# Fitting a minibinder to a putative acetyltransferase

A histidine sits in a strand of the target, a putative acetyltransferase, with an isoleucine just before it and a helix nearby. An 81-residue minibinder is modelled against this site.

Target: MEIRVDDLSGDQVKALIAEHLLGMAADSPPESIHALNLDGLKKPEITFWCAWEGDELLGCGAIKELNAEHGELKSMRTASAHLRKGVARHMLTHIIEEATSRGYQRISLETGSMDSFIPARKLYEDFGFEYCEPFADYVPDPNSKFMTKVIG

Starting binder: QRYTIVILLEQKDGTLFADIFIFKDGKIVASEEVEYTEDDDFIVYIETDDDEFRFRIKNGEVTLIDSNGKEHPEEEFENLF

Predicted starting complex, target first:
């Protein structure tokens, strides 16, 4: 498994992003169009990585610099065909190592509160993340949980 | 039959790109990449095995044209994940 910074130009990465957005559109009316501007992921405060096995995309993850000491984990996704291969664990290990090397003192994230997000929340707990109040510009939301980890 | 349409938008050097994905039953059943400018006005036809979809490119926007000829704008996500 090779984890590399990605520029979002490949067909496989775009398909993975589209697949993720499909899940977010579950409650929308029929024939709804759901658009995402990828330029937001290409901003200099965001680093986006993909995990590969040869030429096959396994998953992705990102960190957004909130300030010089604090990063936000975002865009964590494992491709549906590669579930339960440890992709998310390898990606999270990689991102925490990178954040530490940048001198960040903390990593935080927002995730879903529904039962379908239990596996993701357990992954973060296993890595030492703890539940916290909303950070940055987030507000309390019954559909969201917030977690944080002190590093460095 | 229920379809979900996802569009990924980006801009490079004044040229606009839309990657249109059509999903049915959790799977991509058709996709197209469209290159355009803010001055373009045209229709993109995308076929699946069972249906045809029409998208209008106009004024830098992408809209779905339904069977009644009504245009439906995209719903934009503010956060990706």
């Amino acid at each position: 498994m090779e984890i590399r910074v990605d520029d979002l130009s490949g067909d496989q990465v775009k398909a993975l992003i589209a697949e993720h957005l499909l899940g977010m559109a579950a409650d929308s009316p029929p024939e709804s169009i759901h658009a995402l501007n990828l330029d937001g992921l290409k901003k200099p405060e965001i680093t986006f990585w993909c995990a590969w096995e040869g030429d096959e995309l396994l998953g992705c993850g990102a960190i957004k610099e909130l300030n010089a000491e604090h990063g936000e984990l975002k865009s964590m996704r494992t491709a549906s065909a590669h579930l339960r291969k440890g992709v998310a664990r390898h990606m999270l290990t990689h991102i925490i190592e990178e954040a530490t090397s940048r001198g960040y003192q903390r990593i935080s994230l927002e995730t879903g509160s529904m039962d379908s997000f239990i596996p993701a929340r357990k992954l973060y707990e296993d890595f030492g993340f703890e539940y916290c109040e909303p950070f940055a510009d987030y507000v309390p939301d019954p559909n969201s949980k917030f977690m944080t980890k002190v590093i460095g | 039959q229920r379809y979900t349409i996802v569009i990924l938008l980006e801009q490079k050097d004044g040229t606009l790109f839309a990657d249109i994905f059509i999903f049915k039953d959790g799977k991509i059943v058709a996709s197209e990449e469209v290159e355009y400018t803010e001055d373009d006005d045209f229709i993109v036809y995308i076929e699946t095995d069972d249906d045809e979809f029409r998208f209008r490119i106009k004024n830098g926007e992408v809209t779905l044209i339904d069977s009644n000829g009504k245009e439906h704008p995209e719903e934009e996500f503010e956060n990706l994940f």

Every structure and binding outcome here is a prediction, with no affinity experiment behind it. Each step makes substitutions in the binder and is compared with the template, the best design so far.

In the starting model, the binder's first strand pairs with target H34, L36 and L38. Its sheet covers the target helix around K14 and A18, and its C-terminal loop runs past target I33 and A35.

## The tail and the paired strands

Step 1. Assume L80H is introduced. Is binding predicted to drop?

Result: No, it is predicted to rise, and this design becomes the template. Near the binder's C-terminus, leucine rests on target L21, whereas histidine makes a hydrogen bond through its backbone to target K74. Binder F81 gains a backbone bond to target S75, so the tail may be better anchored.

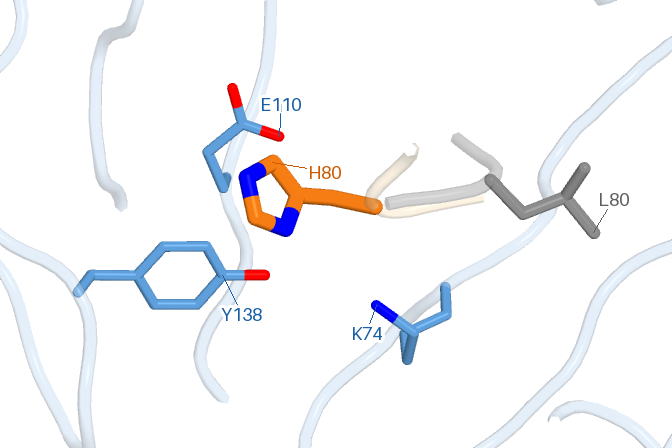
L80H near target K74, E110 and Y138, with the old binder laid onto the new pose; the old side chain is gray, the new one orange and target residues blue. Dashes in these pictures mark polar contacts in a single prediction; the description keeps to bonds found in a majority of the models.

Step 2. Should you prioritize Y3V/F21V/F23L/F77S?

Result: No, predicted binding falls sharply. In the binder's second strand, V21 loses the phenylalanine's hold on target K14, A15 and A18, and L23 retains only target L22. In the loop, S77 gives up broad packing and a backbone bond to target A35. V3 gains a backbone bond to target E31, but removing so much aromatic surface probably outweighs it.

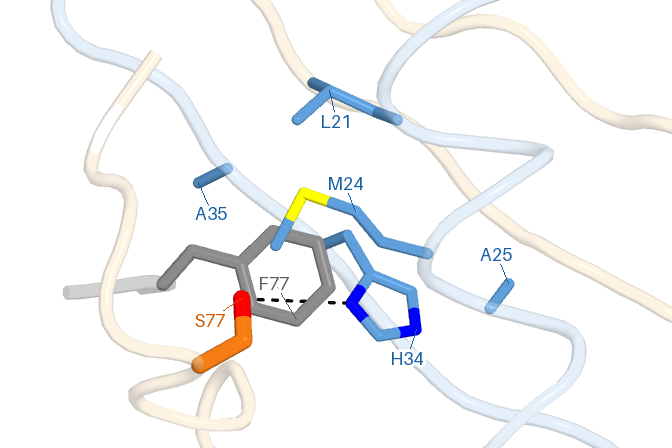
F77S with target L21, M24, A25, H34 and A35.

Step 3. Is predicted binding increased, decreased or unchanged by E75F?

Result: Essentially unchanged, so the template stays. This loop glutamate pairs its backbone with target I33 and A35, while phenylalanine lies against them instead. Binder E76 takes over the backbone bonds, suggesting that the loop can shift to preserve the pairing.

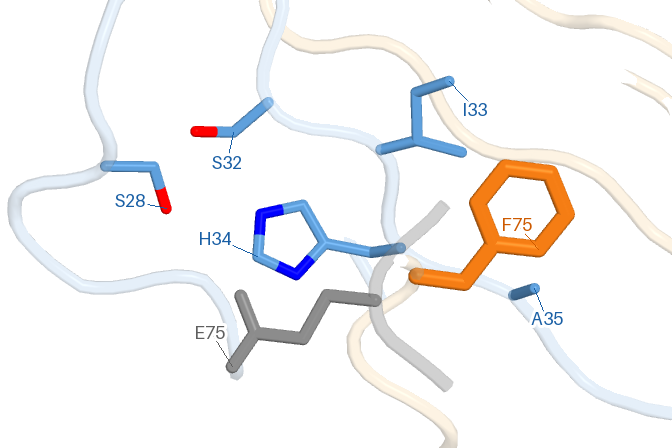
E75F with target S32, I33, H34 and A35.

Step 4. Does I7W undermine what the template does well?

Result: Yes, predicted binding drops steeply. In the middle of the binder's first strand, isoleucine packs against target I33 and shares backbone bonds with target H34 and L36. Tryptophan keeps no stable contact. Its bulky rings probably cannot fit where the strands meet.

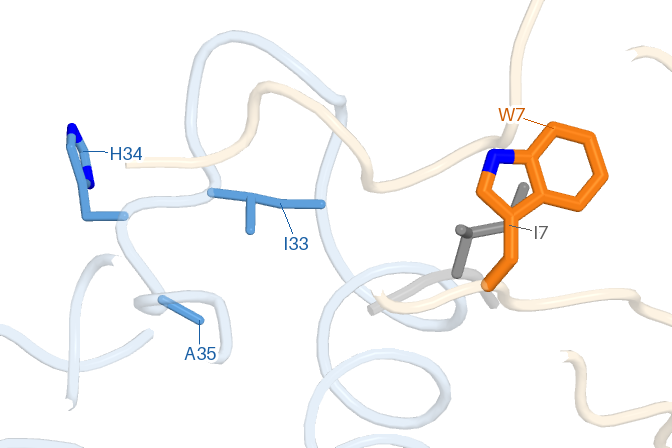
I7W with target I33, H34 and A35.

Step 5. What verdict would you give I7V/E75K/F77E/E78D?

Result: Favourable; predicted binding goes up, and all four substitutions enter the template. Binder V7 and K75 preserve their predecessors' contacts. E77 packs less widely than phenylalanine but keeps its backbone bond to target A35 and adds a hydrogen bond to target H34. D78 only brushes target M24 and L36. The gain cannot be assigned to any one substitution.

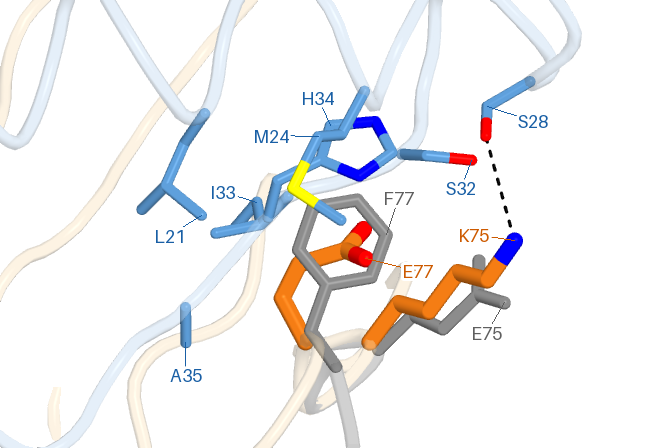
F77E and E75K with target L21, M24, I33, H34 and A35.

## The rim of the interface

Step 6. If the binder carries L64F, does predicted binding get stronger?

Result: No, it stays about the same, and the template is retained. Both side chains reach from the binder's sixth strand to target E31 and I33, so the ring apparently adds little that leucine does not supply.

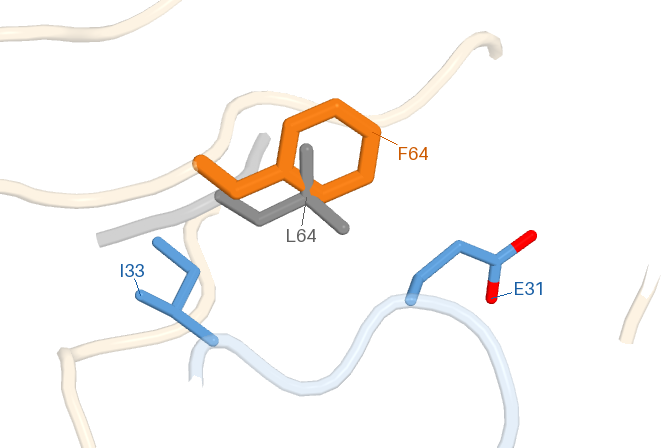
L64F with target E31 and I33.

Step 7. Suppose Y3A is introduced. Is binding predicted to drop?

Result: No, it is predicted to stay level, leaving the template as it is. Near the binder's N-terminus, tyrosine only grazes target P30, and alanine only grazes target E31. There seems to be little to lose here.

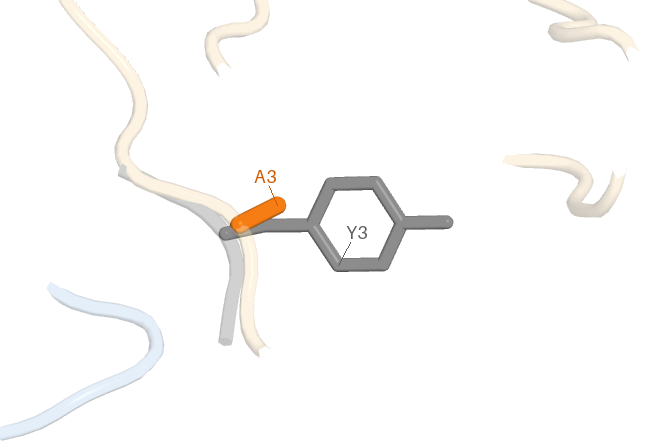
Y3A, with no target residue close enough to be drawn.

Step 8. Does E77V deserve priority?

Result: Not particularly; predicted binding is unchanged, and glutamate stays. Valine gives up the hydrogen bond to target H34 but still packs against it, trades target L21 for M24, and keeps the backbone bond to target A35. The side-chain hydrogen bond therefore looks dispensable.

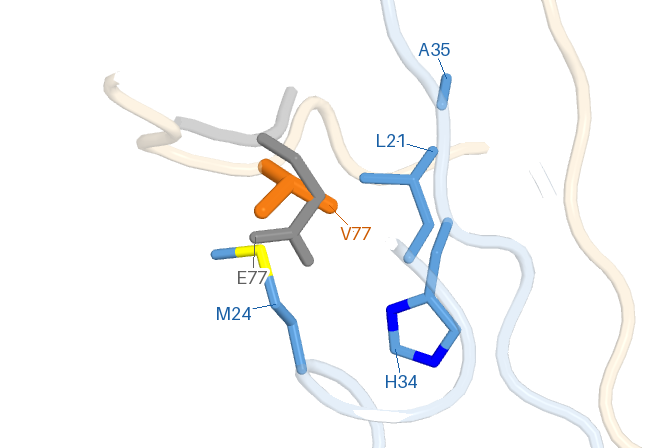
E77V with target L21, M24, H34 and A35.

Step 9. How would you classify F81N: increased, decreased or unchanged binding?

Result: Predicted binding is about unchanged, so F81 is kept. The terminal phenylalanine nestles against target I17, H20, L41 and S75. Asparagine instead hydrogen bonds to the backbone of target L73, S75, M76 and E110. The repositioned tail appears to exchange hydrophobic packing for polar contacts of similar worth.

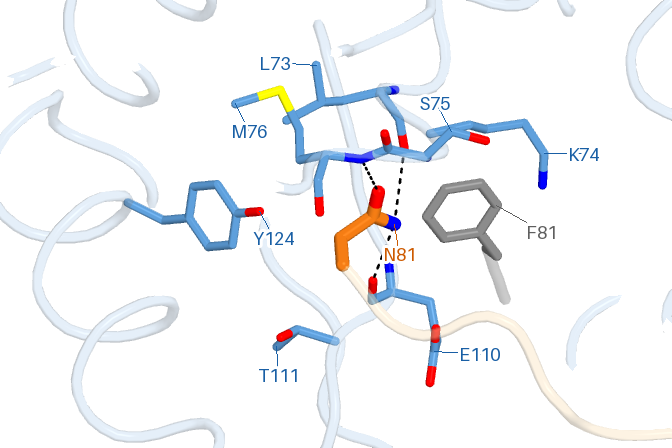
F81N near target L73, S75, M76 and E110, with the old binder laid onto the new pose.

Step 10. Does R2V undermine the template?

Result: No, it keeps pace in the prediction, though it is not adopted. Arginine hydrogen bonds to the backbone of target S28, and valine makes no lasting contact. A bond from a flexible, exposed terminus may be worth little.

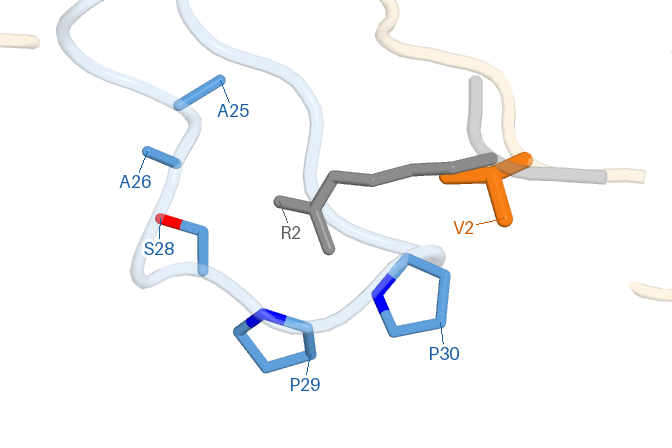
R2V with target A25, S28 and P30.

## The sheet against the helix and strand

Step 11. What is your verdict on R2K/L8M/F23H/E74L?

Result: Strongly unfavourable; predicted binding goes far down. In the binder's first strand, M8 keeps target K14 and I17 but trades target L38 for A18. H23 brings a more polar ring to the helix and loses target E19. K2 swaps the bond to target S28 for packing on P30, and L74 adds target I33. Poorer fit along the helix is plausible, but no cause is isolated.

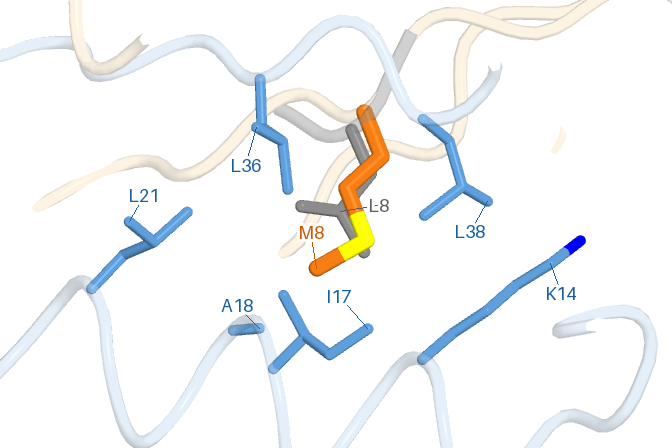
L8M with target K14, I17, A18 and L38.

Step 12. With T63S, does the binder's predicted binding get stronger?

Result: Yes, and this becomes the template. Threonine and serine, in the binder's sixth strand, both make only glancing contact with target I33. The contacts do not explain the gain.

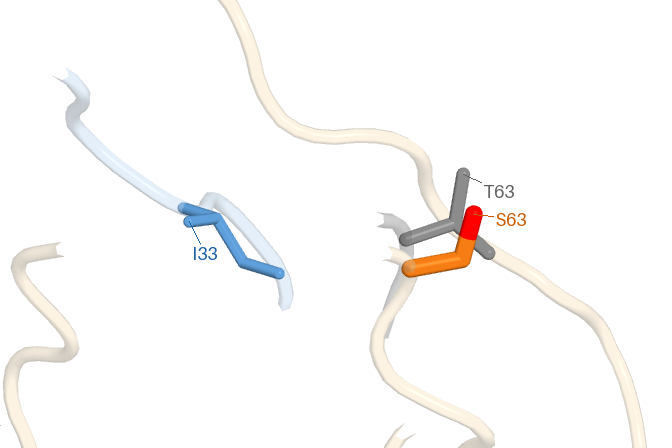
T63S with target I33.

Step 13. Assume L8V/V62I/N79E/H80E is introduced. Is binding predicted to drop?

Result: Yes, by a large margin. The shorter V8 keeps target A18 and L38 but no longer reaches K14 or I17. In the tail, E79 leaves target M24, and E80 loses target Y138 while staying bonded to target K74. I62, like valine, scarcely meets target I33. Lost packing in both strand and tail may contribute.

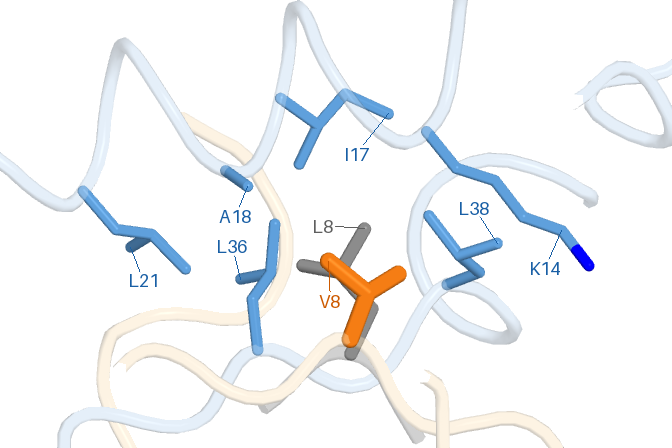
L8V with target K14, I17, A18 and L38.

Step 14. Should you prioritize I5M/L9I/L64M/K75N?

Result: No, predicted binding falls. Binder M5, I9 and N75 keep their backbone pairing with the target, and M64 still covers target E31 and I33. Binder H72 loses target E31, while binder D66 comes near that same negative charge. Repulsion could play a part, but these modest changes offer no firm explanation.

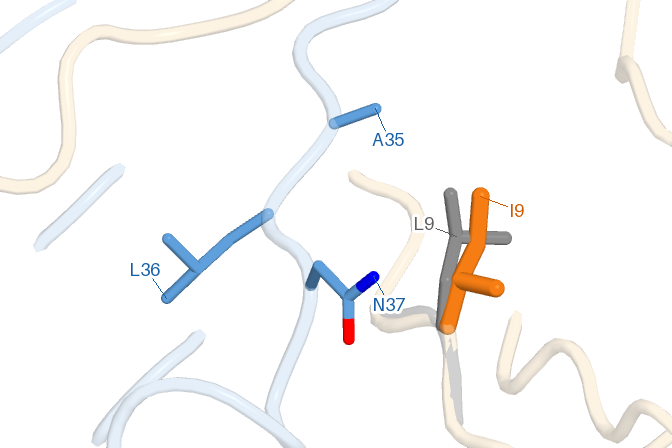
L9I with target A35, L36 and N37.

Step 15. Does E77I leave predicted binding increased, decreased or unchanged?

Result: Roughly unchanged, and the template stands. Isoleucine matches glutamate's packing on target L21, M24 and H34 and its backbone bond to target A35, losing the hydrogen bond to H34. As with valine, packing and pairing seem sufficient.

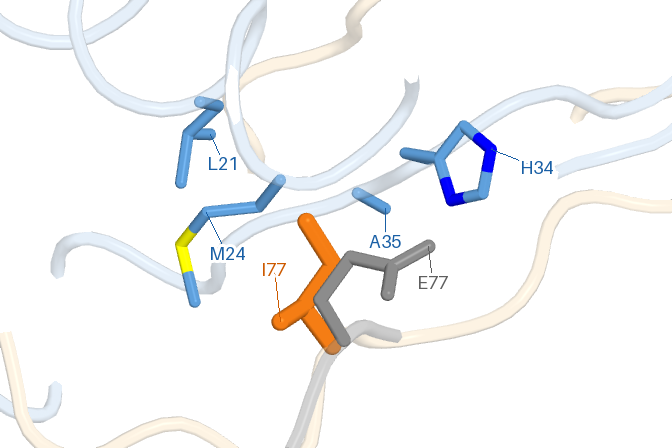
E77I with target L21, M24, H34 and A35.

## Charged positions and the loop

Step 16. Does R2Q/V7D/D19E/E74D undermine the template?

Result: Yes, predicted binding is far weaker. Binder D7 loses valine's packing on target I33 and its backbone bonds to target H34 and L36. In the second strand, E19 loses the salt bridge to target K14 despite keeping its charge. Q2 lets go of target S28, and D74 of target A35. A charge at the hydrophobic strand junction is a likely culprit, though it is not tested alone.

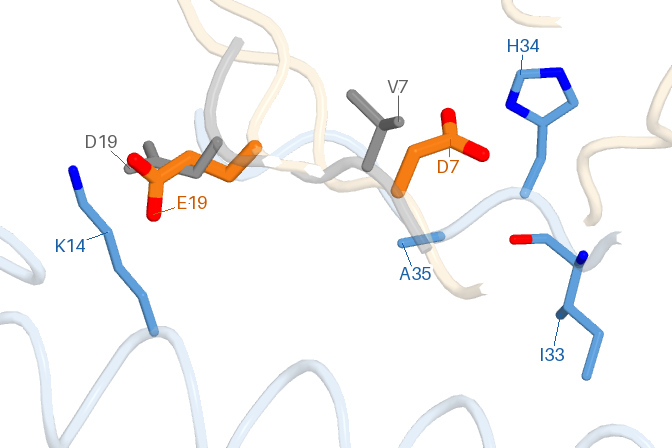
V7D and D19E with target K14, I33, H34 and A35.

Step 17. What verdict does D25K earn?

Result: Neutral; predicted binding is flat, and the template is kept. Neither residue in this binder loop has a consistent contact with the target, which probably explains why reversing the charge matters so little.

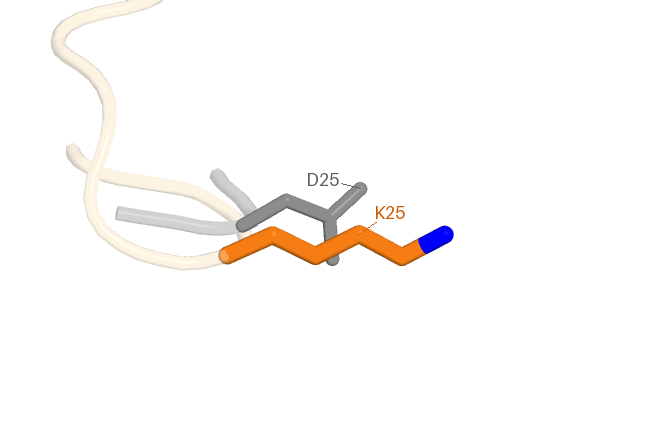
D25K, with no target residue near enough to be drawn.

Step 18. If the binder carries R2A/E10R/K75Q/E77I, does predicted binding get stronger?

Result: No, it weakens. In the first strand, E10 forms salt bridges with target K14 and K42, whereas arginine puts a positive charge beside both. A2 loses target S28, Q75 keeps its backbone bonds, and I77 keeps its packing. Since E77I alone is neutral, as is losing the S28 bond in R2V, the charge reversal is the leading suspect.

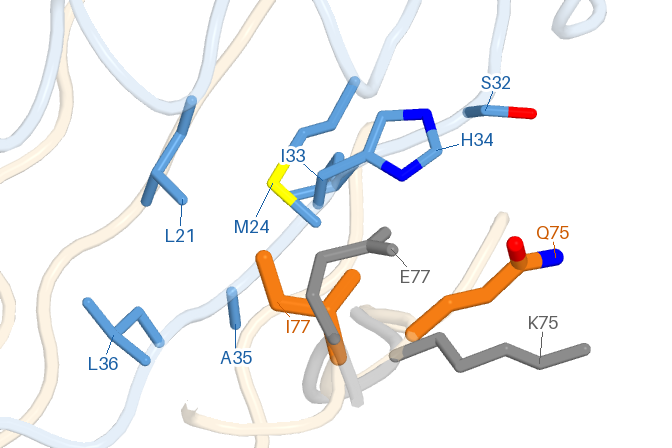
E77I and K75Q with target L21, M24, I33, H34 and A35.

Step 19. Suppose L8I/S63T/H72Y/K75P is introduced. Is binding predicted to drop?

Result: Yes, steeply. Proline has no backbone NH, and binder P75 merely rests on target I33 and A35 where lysine pairs with them, although binder D78 picks up a bond to A35. I8 keeps leucine's contacts, Y72 hydrogen bonds to target E31, and T63 reverses the gain of step 12. The disturbed loop and that reversal may both contribute.

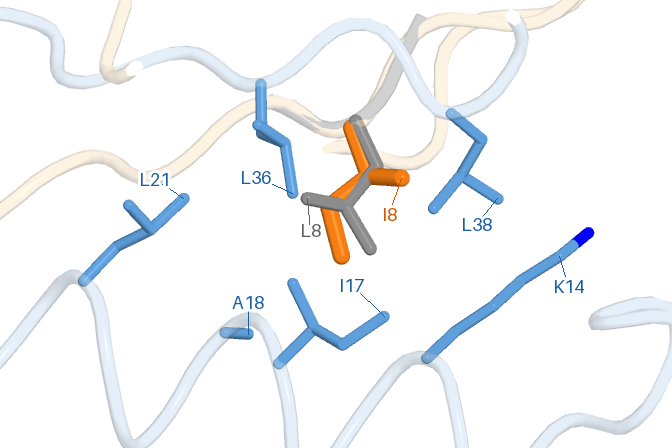
L8I with target K14, I17, A18 and L38.

## What the target wants

The best design comes from step 12 and carries I7V/T63S/E75K/F77E/E78D/L80H. It is predicted to bind far better than the starting binder, with a confidently modelled interface.

Final binder: QRYTIVVLLEQKDGTLFADIFIFKDGKIVASEEVEYTEDDDFIVYIETDDDEFRFRIKNGEVSLIDSNGKEHPEKEEDNHF

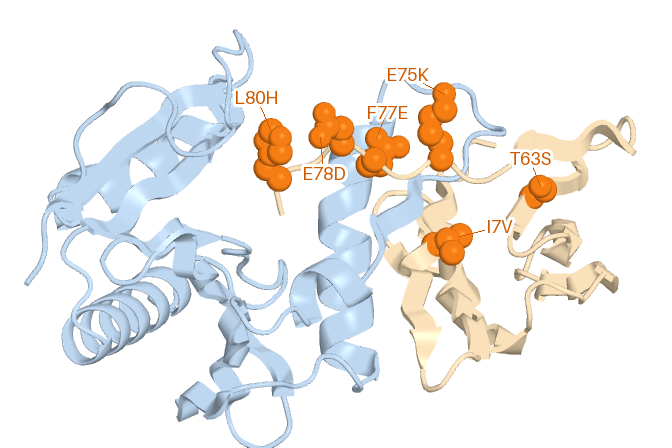
The whole final complex, with the target pale blue, the binder pale orange and side chains that differ from the start as orange spheres.

The predictions favor intact backbone pairing on both sides of the target's H34 strand, from binder positions 5, 7 and 9 and from loop positions 75 and 77. Position 7 suits a compact hydrophobic residue, valine or isoleucine. Position 77 accepts glutamate, valine or isoleucine, each packing on target H34.

Along the target helix, they favor keeping binder L8, F21 and F23 as hydrophobic cover, with binder E10 and D19 as acidic partners for target K14. That advice is less certain, because these positions change only in groups. Histidine at binder position 80 and serine at 63 each improve predicted binding alone, while positions 2, 3, 25, 64 and 81 tolerate the single substitutions tried.

The clearest thing to avoid is tryptophan at binder position 7. The grouped steps also caution against aspartate there, a positive charge at 10, proline at 75, and smaller side chains against the target helix.